Side-chain swaps in a minibinder against the glutamate mutase sigma subunit

The target was the sigma subunit of glutamate mutase from Alphaproteobacteria, or possibly one domain of it.

Target sequence: MVDNAALPRATGAAINKTLITGVIGSDTHIVGNRILSIALENAGFKVIALGALTPAADFIKAAIETAADAILVSSLYGLGELDCRGFREQCIEAGLDDILLYVGGNLVVGKRSWEETERTFLGMGFDRAFPPGTRTDAVIDALNCDFTTRSALVSST

The site centred on a target helix running from about Ile30 to Asn42, bordered by loops and other short helical stretches. The binder was a three-helix protein of 64 residues.

Starting binder: SNYTEEEMMKILDEILDEFKKVGLTKELLEELYKILDFKDSGKYESFEEFVESLRKILEKYKNR

Structure prediction before any mutation:
């Protein structure tokens, strides 16, 4: 199946975008977040990786300081709903009203369906929520898609 | 385990920096995701066992 093709790249409107990554709350399960950060750098994004135990305020501070285009939050141990509550509101209070905001990781709690989990995080104001096991290429494709969409909206005004 | 949180993070950072030096390929990513699936399923008994799995994959790809 795999030919000579390289891993996915930032394309079009996504080129030169700056991304903040990190794990909100929990600690020793950062390997997935680090793999994501490495894959995003390989794709051509500028990545500011904050690591574990990063509260929402630290993501937001980093985004302001770097003029970041997106915040990608990882949540572990299934506490994401509590840890992520109010994140979009804090972005708005800081002047980042429309910053692209993703969440992924161990989001599903108990026997809850993915559809219910996704709805909860989107209802909190995340632009995308990724189910457990999401590969880095899916995240990169989403970034390319969403930056393209945002570029088109800005151009139409 | 015998490691503090800080020590565990340092060990993981060093291993992941080595993966970065080797260069990500589709094959390497698939191997890493298998390890993450195993960890997320709670199947590693210790941090040391998880690290050993990562190191085995690293050695495999360092020789390519």
């Amino acid at each position: 199946m795999v030919d000579n093709a390289a891993l996915p790249r930032a394309t079009g409107a996504a080129i030169n975008k700056t991304l903040i990554t990190g794990v909100i709350g929990s600690d020793t399960h950062i390997v997935g977040n680090r793999i994501l950060s490495i894959a995003l750098e390989n794709a051509g994004f500028k990545v500011i990786a904050l690591g574990a135990l990063t509260p929402a305020a630290d993501f937001i501070k980093a985004a302001i300081e770097t003029a970041a285009d997106a915040i990608l939050v990882s949540s572990l141990y299934g506490l994401g709903e509590l840890d992520c509550r109010g994140f979009r509101e804090q972005c708005i209070e800081a002047g980042l009203d429309d910053i692209l905001l993703y969440v992924g990781g161990n989001l599903v709690v108990g026997k809850r369906s993915w559809e219910e989990t996704e709805r909860t995080f989107l209802g909190m104001g995340f632009d995308r929520a990724f189910p457990p096991g999401t590969r880095t290429d899916a995240v990169i494709d989403a970034l390319n898609c969403d930056f393209t969409t945002r570029s088109a909206l800005v151009s139409s005004t | 385990s015998n490691y503090t949180e800080e020590e565990m993070m340092k060990i993981l950072d060093e291993i992941l920096d080595e993966f970065k030096k080797v260069g990500l390929t589709k094959e390497l990513l698939e191997e890493l995701y298998k390890i993450l699936d195993f960890k997320d399923s709670g199947k590693y008994e210790s941090f040391e066992e998880f690290v050993e799995s990562l190191r085995k994959i690293l050695e495999k790809y360092k020789n390519r």

All structures and changes in binding described here were computed, and none was measured. In each round a script made one or more swaps in the current lead, initially the starting binder. Swaps are numbered along the binder.

1. The first round made L36P in the binder's second helix, where Leu36 lay against Val31 and Ile35 of the target. Predicted affinity fell sharply. The variant could not be placed reliably on the target. Proline lacks a backbone amide hydrogen and probably distorted the helix, besides removing a nonpolar contact.

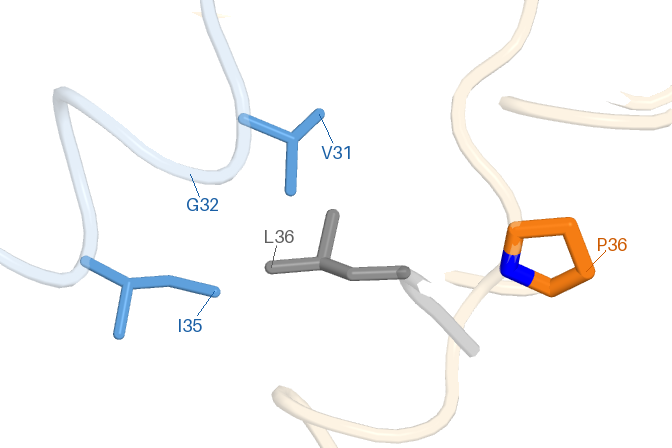
L36P beside target Val31, Gly32 and Ile35, with the old side chain gray, the new one orange and target residues blue. The close-ups each come from a single predicted structure, whose polar contacts are dashed; a bond that most other predictions lack is treated as absent in the text.

2. E30M replaced a second-helix glutamate that formed a salt bridge with the target's Arg135. The variant ranked worse. Met30 found no lasting partner, although binder Asp37 took up a salt bridge with Arg135 and binder Tyr33 gained a hydrogen bond to target Thr136. These gains apparently did not make up for the lost charge.

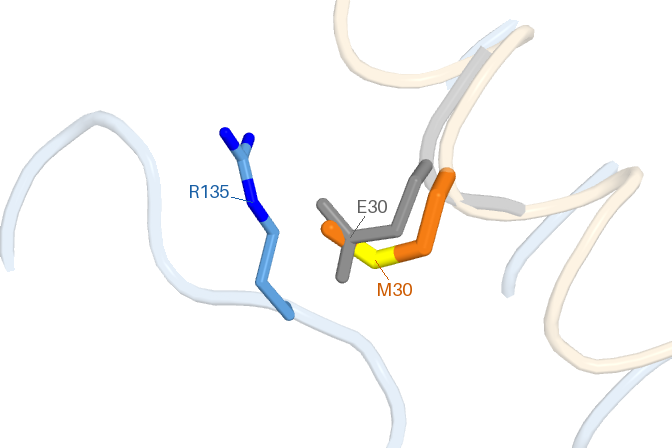
E30M with target Arg135.

3. Y33A shortened a second-helix tyrosine that rested on the target's Arg135 and hydrogen-bonded to the backbone of Thr136. Computed binding went down. Ala33 still touched Arg135, but the hydrogen bond was gone, suggesting that the ring's reach and its hydroxyl were useful here.

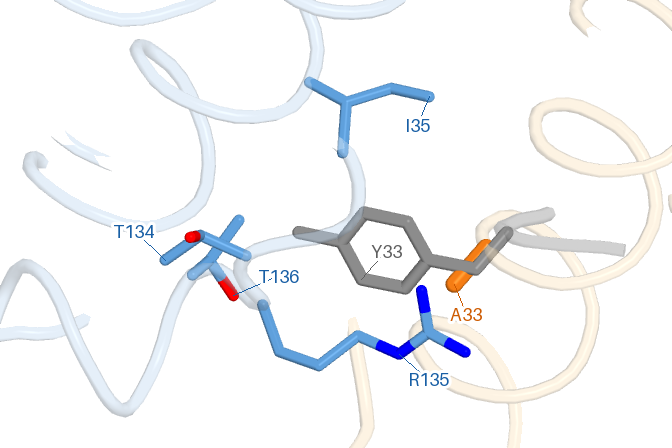
Y33A with target Ile35, Thr134, Arg135 and Thr136.

4. E5D, L24N and K43A came together. Glu5, in the first helix, grazed the target's Asp27 and Thr28; Leu24, in a loop, nestled against its Leu7, Ile38 and Ala39; and Lys43, in another loop, had no regular partner. The result was a poorer predicted binder, with no dependable placement. A polar asparagine facing nonpolar residues was the likeliest cause, although no swap was isolated.

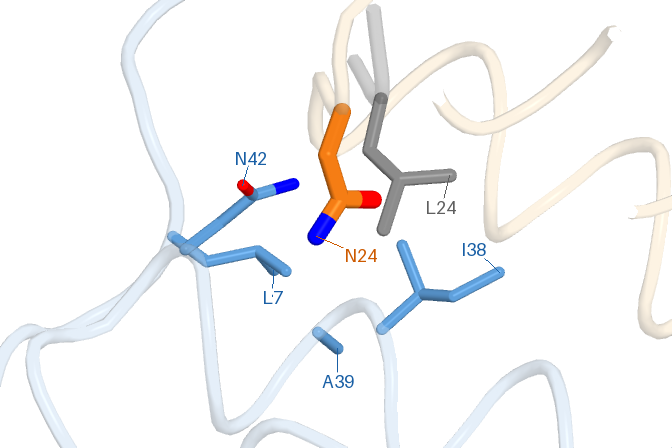
L24N with target Leu7, Ile38, Ala39 and Asn42.

5. This round combined L16K, K20L and E30Q. In the first helix, Leu16 lay against the target's Val31 and Arg34, while Lys20 touched Ile38 and paired with Glu41. Glu30 paired with target Arg135. The combination was predicted to be severely damaging, and no convincing complex emerged. It removed the charges behind those salt bridges and put a positive charge near a valine and an arginine, any of which may have contributed.

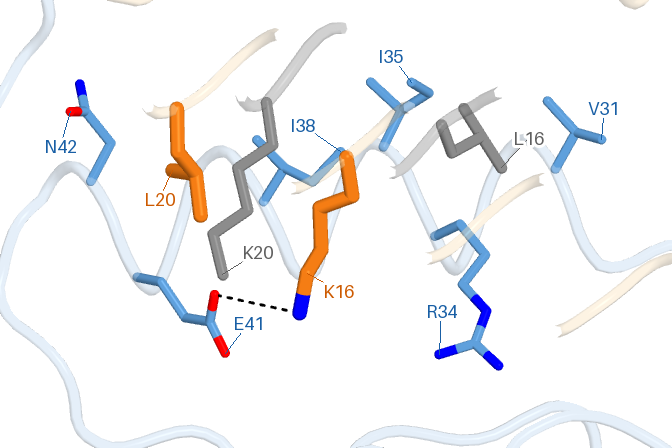
L16K and K20L with target Val31, Arg34, Ile35, Ile38, Glu41 and Asn42.

6. E30L returned to the glutamate paired with the target's Arg135. Predicted affinity fell. Like methionine, leucine made no persistent contact, and the same bonds appeared from binder Asp37 to Arg135 and from binder Tyr33 to Thr136. The agreement suggested that a nonpolar side chain could not stand in for the acid.

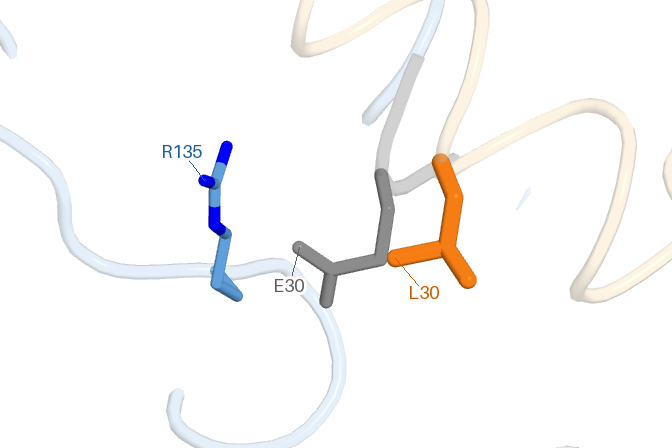
E30L with target Arg135.

7. K39G removed a second-helix side chain that only brushed the target's Thr28 and His29. The variant ranked far worse and had no well-defined position on the target. Such faint contacts did not explain the size of the loss; glycine's flexibility may have destabilised the helix.

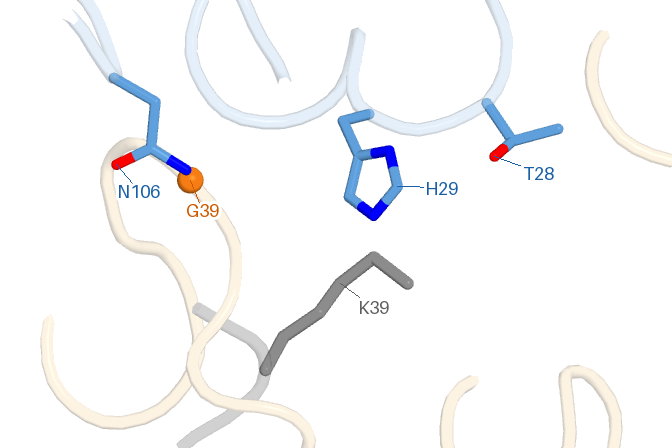
K39G, laid onto the earlier design's pose, with target Thr28, His29 and Asn106.

8. L29V shortened a second-helix leucine in contact with the target's Leu7. The swap was predicted to be tolerated, leaving the current lead in place. Val29 still reached Leu7, so a smaller nonpolar side chain seemed sufficient.

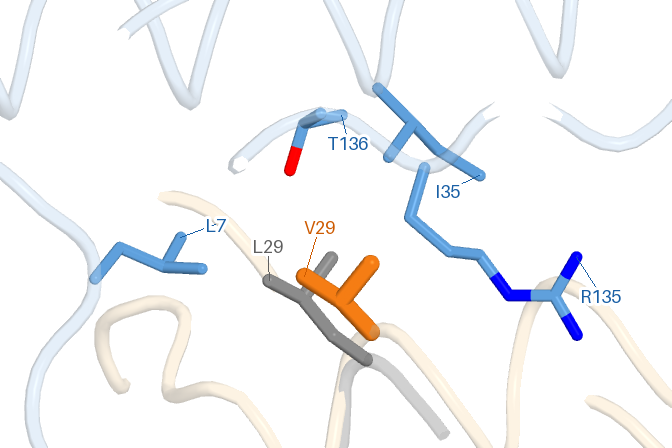
L29V with target Leu7, Ile35, Arg135 and Thr136.

9. K26M altered a second-helix lysine that skimmed the target's Leu7 and Arg135. Computed binding was essentially unchanged, and the swap was not kept. Met26 settled against Leu7, but this contact, probably at the edge of the interface, brought no evident benefit.

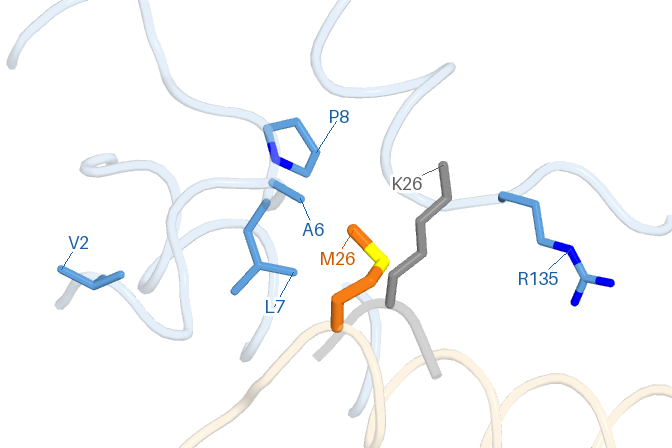
K26M with target Val2, Ala6, Leu7, Pro8 and Arg135.

10. D40Y replaced a second-helix aspartate that had no consistent contact with the target. Predicted affinity rose, and the variant became the current lead. Tyr40 lay against the target's His29, while binder Met9 gained a contact with Thr28 and binder Leu16 with Ile30. The ring probably covered surface beyond the reach of the short aspartate, and may have helped seat the first helix.

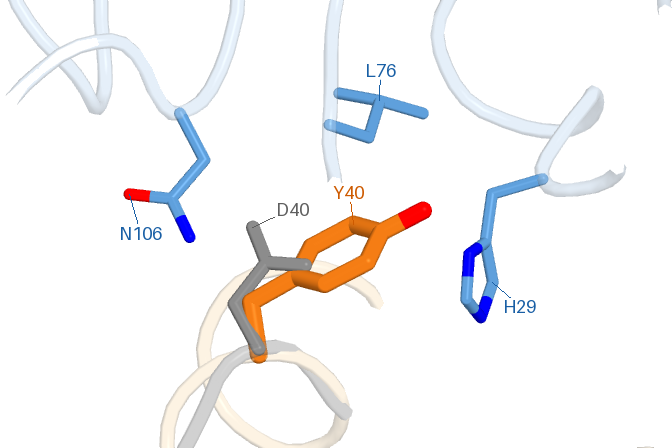
D40Y with target His29, Leu76 and Asn106.

11. F50M exchanged a third-helix phenylalanine that touched the target's Val31. Computed binding went down steeply. No trustworthy arrangement of the complex was found. Methionine is also nonpolar, so the bulk and flat shape of the ring probably mattered, perhaps for holding the binder's own helices together.

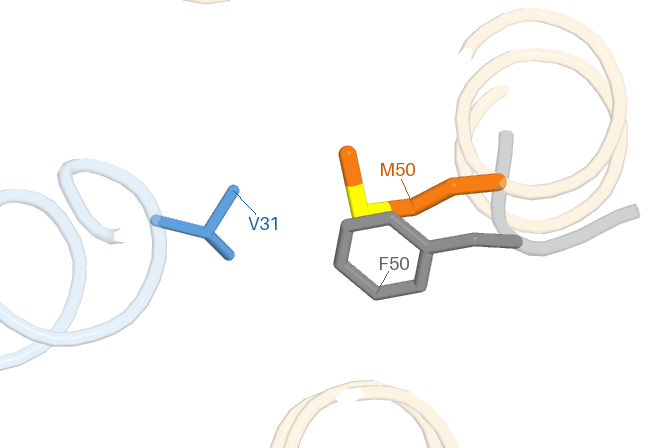
F50M with target Val31.

12. E5K, M9I and K20R all lay in the first helix. In the current lead, Glu5 touched the target's Thr28, Met9 touched Thr28 and Leu53, and Lys20 lay against Ile38 while pairing with Glu41. The set was predicted to be advantageous and was carried forward. Lys5 stayed on Thr28, Ile9 added Ala52 to methionine's contacts, and Arg20 kept those of lysine while lying closer along Glu41. A snugger fit at position 9 or 20 could explain the gain, but the swaps were not tested separately.

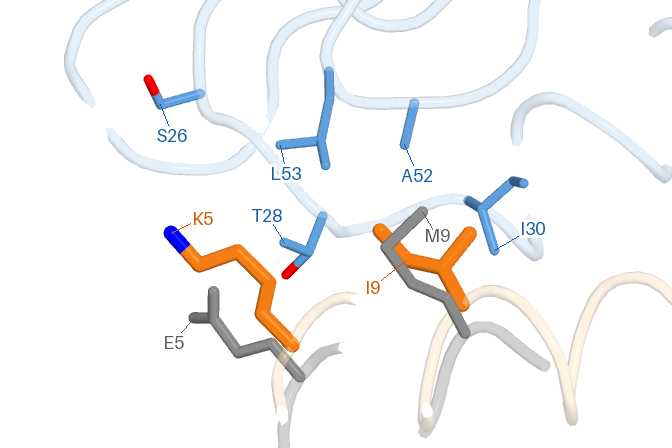
M9I and E5K with target Ser26, Thr28, Ile30, Ala52 and Leu53.

13. L16M changed the first-helix leucine lying against the target's Val31 and Arg34. The variant was a better predicted binder and became the current lead. Met16 kept the same partners. Binder Asp13 gained a contact with Ile30 and a backbone hydrogen bond to Arg34, and binder Tyr40 regained its contact with His29. Methionine, flexible but uncharged unlike the lysine tried earlier, may have let the helix settle more closely.

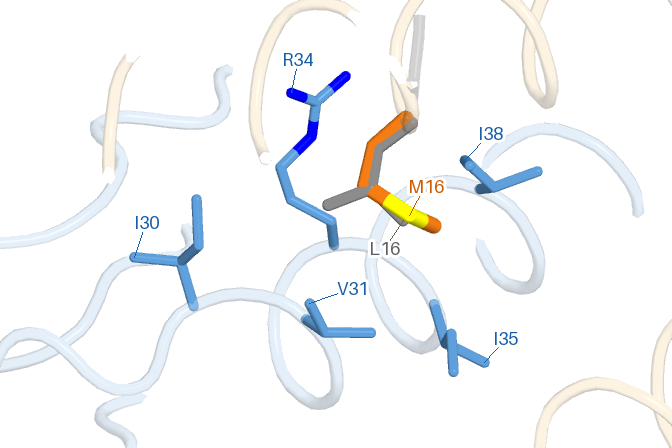
L16M with target Ile30, Val31, Arg34, Ile35 and Ile38.

14. I9L, D17E and Y40E were made together. Ile9 touched the target's Thr28, Ala52 and Leu53, Asp17 in the same helix paired with Arg34, and Tyr40 rested on His29 and Leu76. The variant ranked about level with the current lead, which was retained. Leu9 traded Thr28 for Ile30, Glu17 preserved the salt bridge, Glu40 had no stable partner, and binder Leu36 lost contact with Ile35. The contacts did not explain why these losses cost so little; the other swaps may have offset the missing tyrosine.

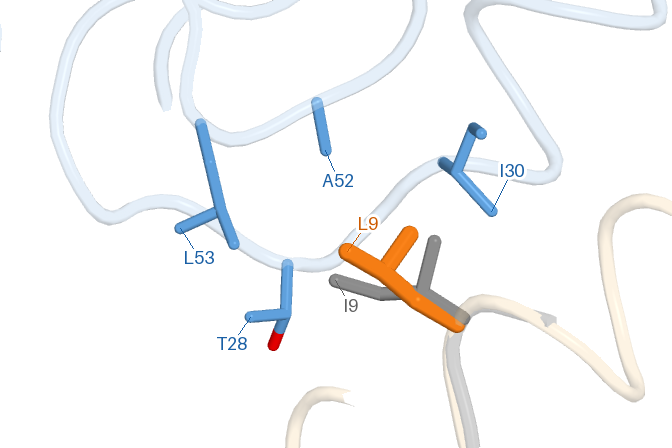
I9L with target Thr28, Ile30, Ala52 and Leu53.

15. D17K, L32D and F50P altered each of the helices. Asp17 paired with the target's Arg34, Leu32 leaned on Ile35, and Phe50 touched Val31. Predicted affinity fell drastically, and the binder's placement became uncertain. A lysine facing arginine, an acid against isoleucine and a proline within a helix were each plausible causes, and their effects could not be separated.

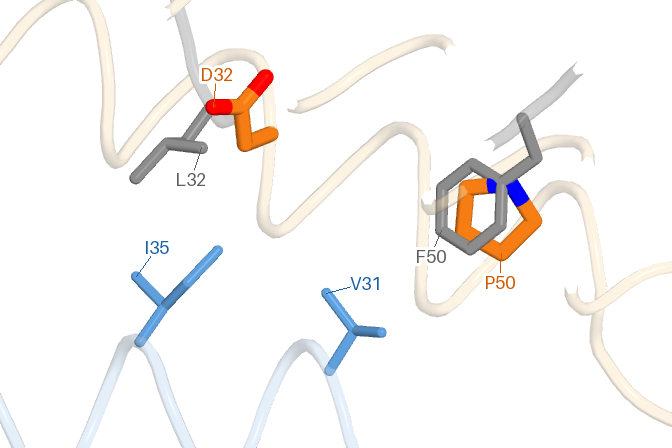
F50P and L32D with target Val31 and Ile35.

16. F50I put a branched side chain in place of the ring that touched the target's Val31. The variant ranked much worse. Ile50 still reached Val31, but contacts shifted elsewhere: binder Leu12 met Arg34, Leu36 met Gly32, and Lys39 hydrogen-bonded to the backbone of Thr28. Meanwhile binder Lys5 and Ile9 left Thr28, and Ile9 also left Ala52. Together with the methionine result, this suggested that phenylalanine supported the geometry of the whole binding face.

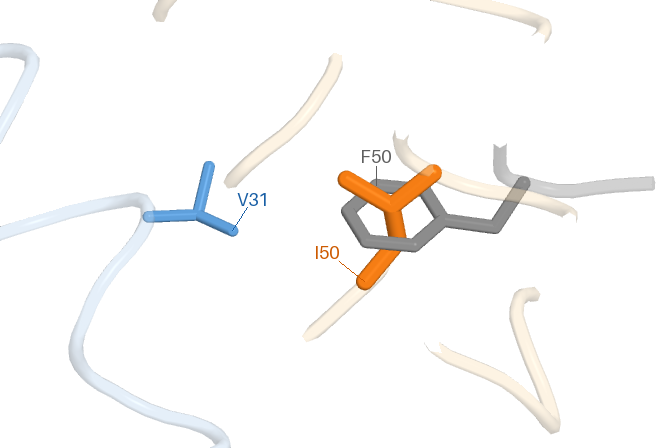
F50I with target Val31.

The best design was the one from round 13, carrying E5K, M9I, L16M, K20R and D40Y. It ranked far better than the starting binder, and its interface was predicted with confidence.

Final binder: SNYTKEEMIKILDEIMDEFRKVGLTKELLEELYKILDFKYSGKYESFEEFVESLRKILEKYKNR

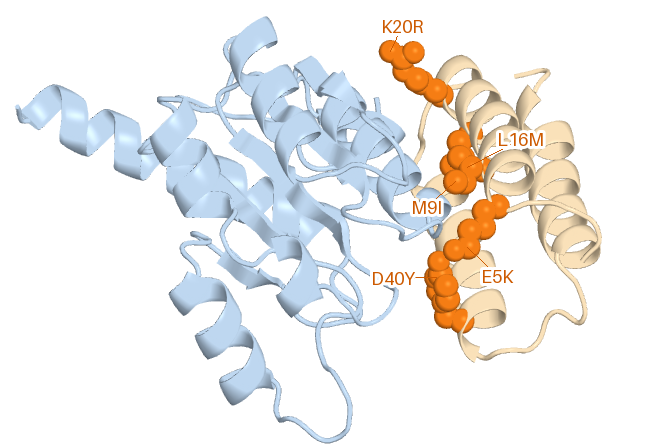
The final complex, with the target pale blue, the binder pale orange and side chains that differ from the start as orange spheres.

The predictions favored a nonpolar core over the target's Val31 and Ile35, supplied by binder Leu12, Met16, Leu32, Leu36 and Phe50. Methionine was preferred to leucine at position 16, and phenylalanine to both methionine and isoleucine at 50. On either side, binder Leu24 covered the target's Leu7, Ile38 and Ala39, and Ile9 met Thr28, Ala52 and Leu53, although neither was tested alone. Tyrosine was favored at 33, against Arg135 and Thr136, and at 40, against His29 and Leu76, though the latter appeared replaceable when other swaps accompanied it. Positions 26 and 29 allowed some variation.

Around this core, the favored designs matched the target's charges, with acids at binder positions 13 and 17 facing Arg34 and a base at 20 facing Glu41. Acids also suited Arg135: nonpolar replacements for binder Glu30 ranked worse, even though Asp37 held that salt bridge in the final model. The predictions argued against proline or glycine in the contacting helices and against removing the rings at 33 and 50. Less directly, from combined swaps, they also disfavored polar or charged side chains on the nonpolar patch and positive charges facing Arg34.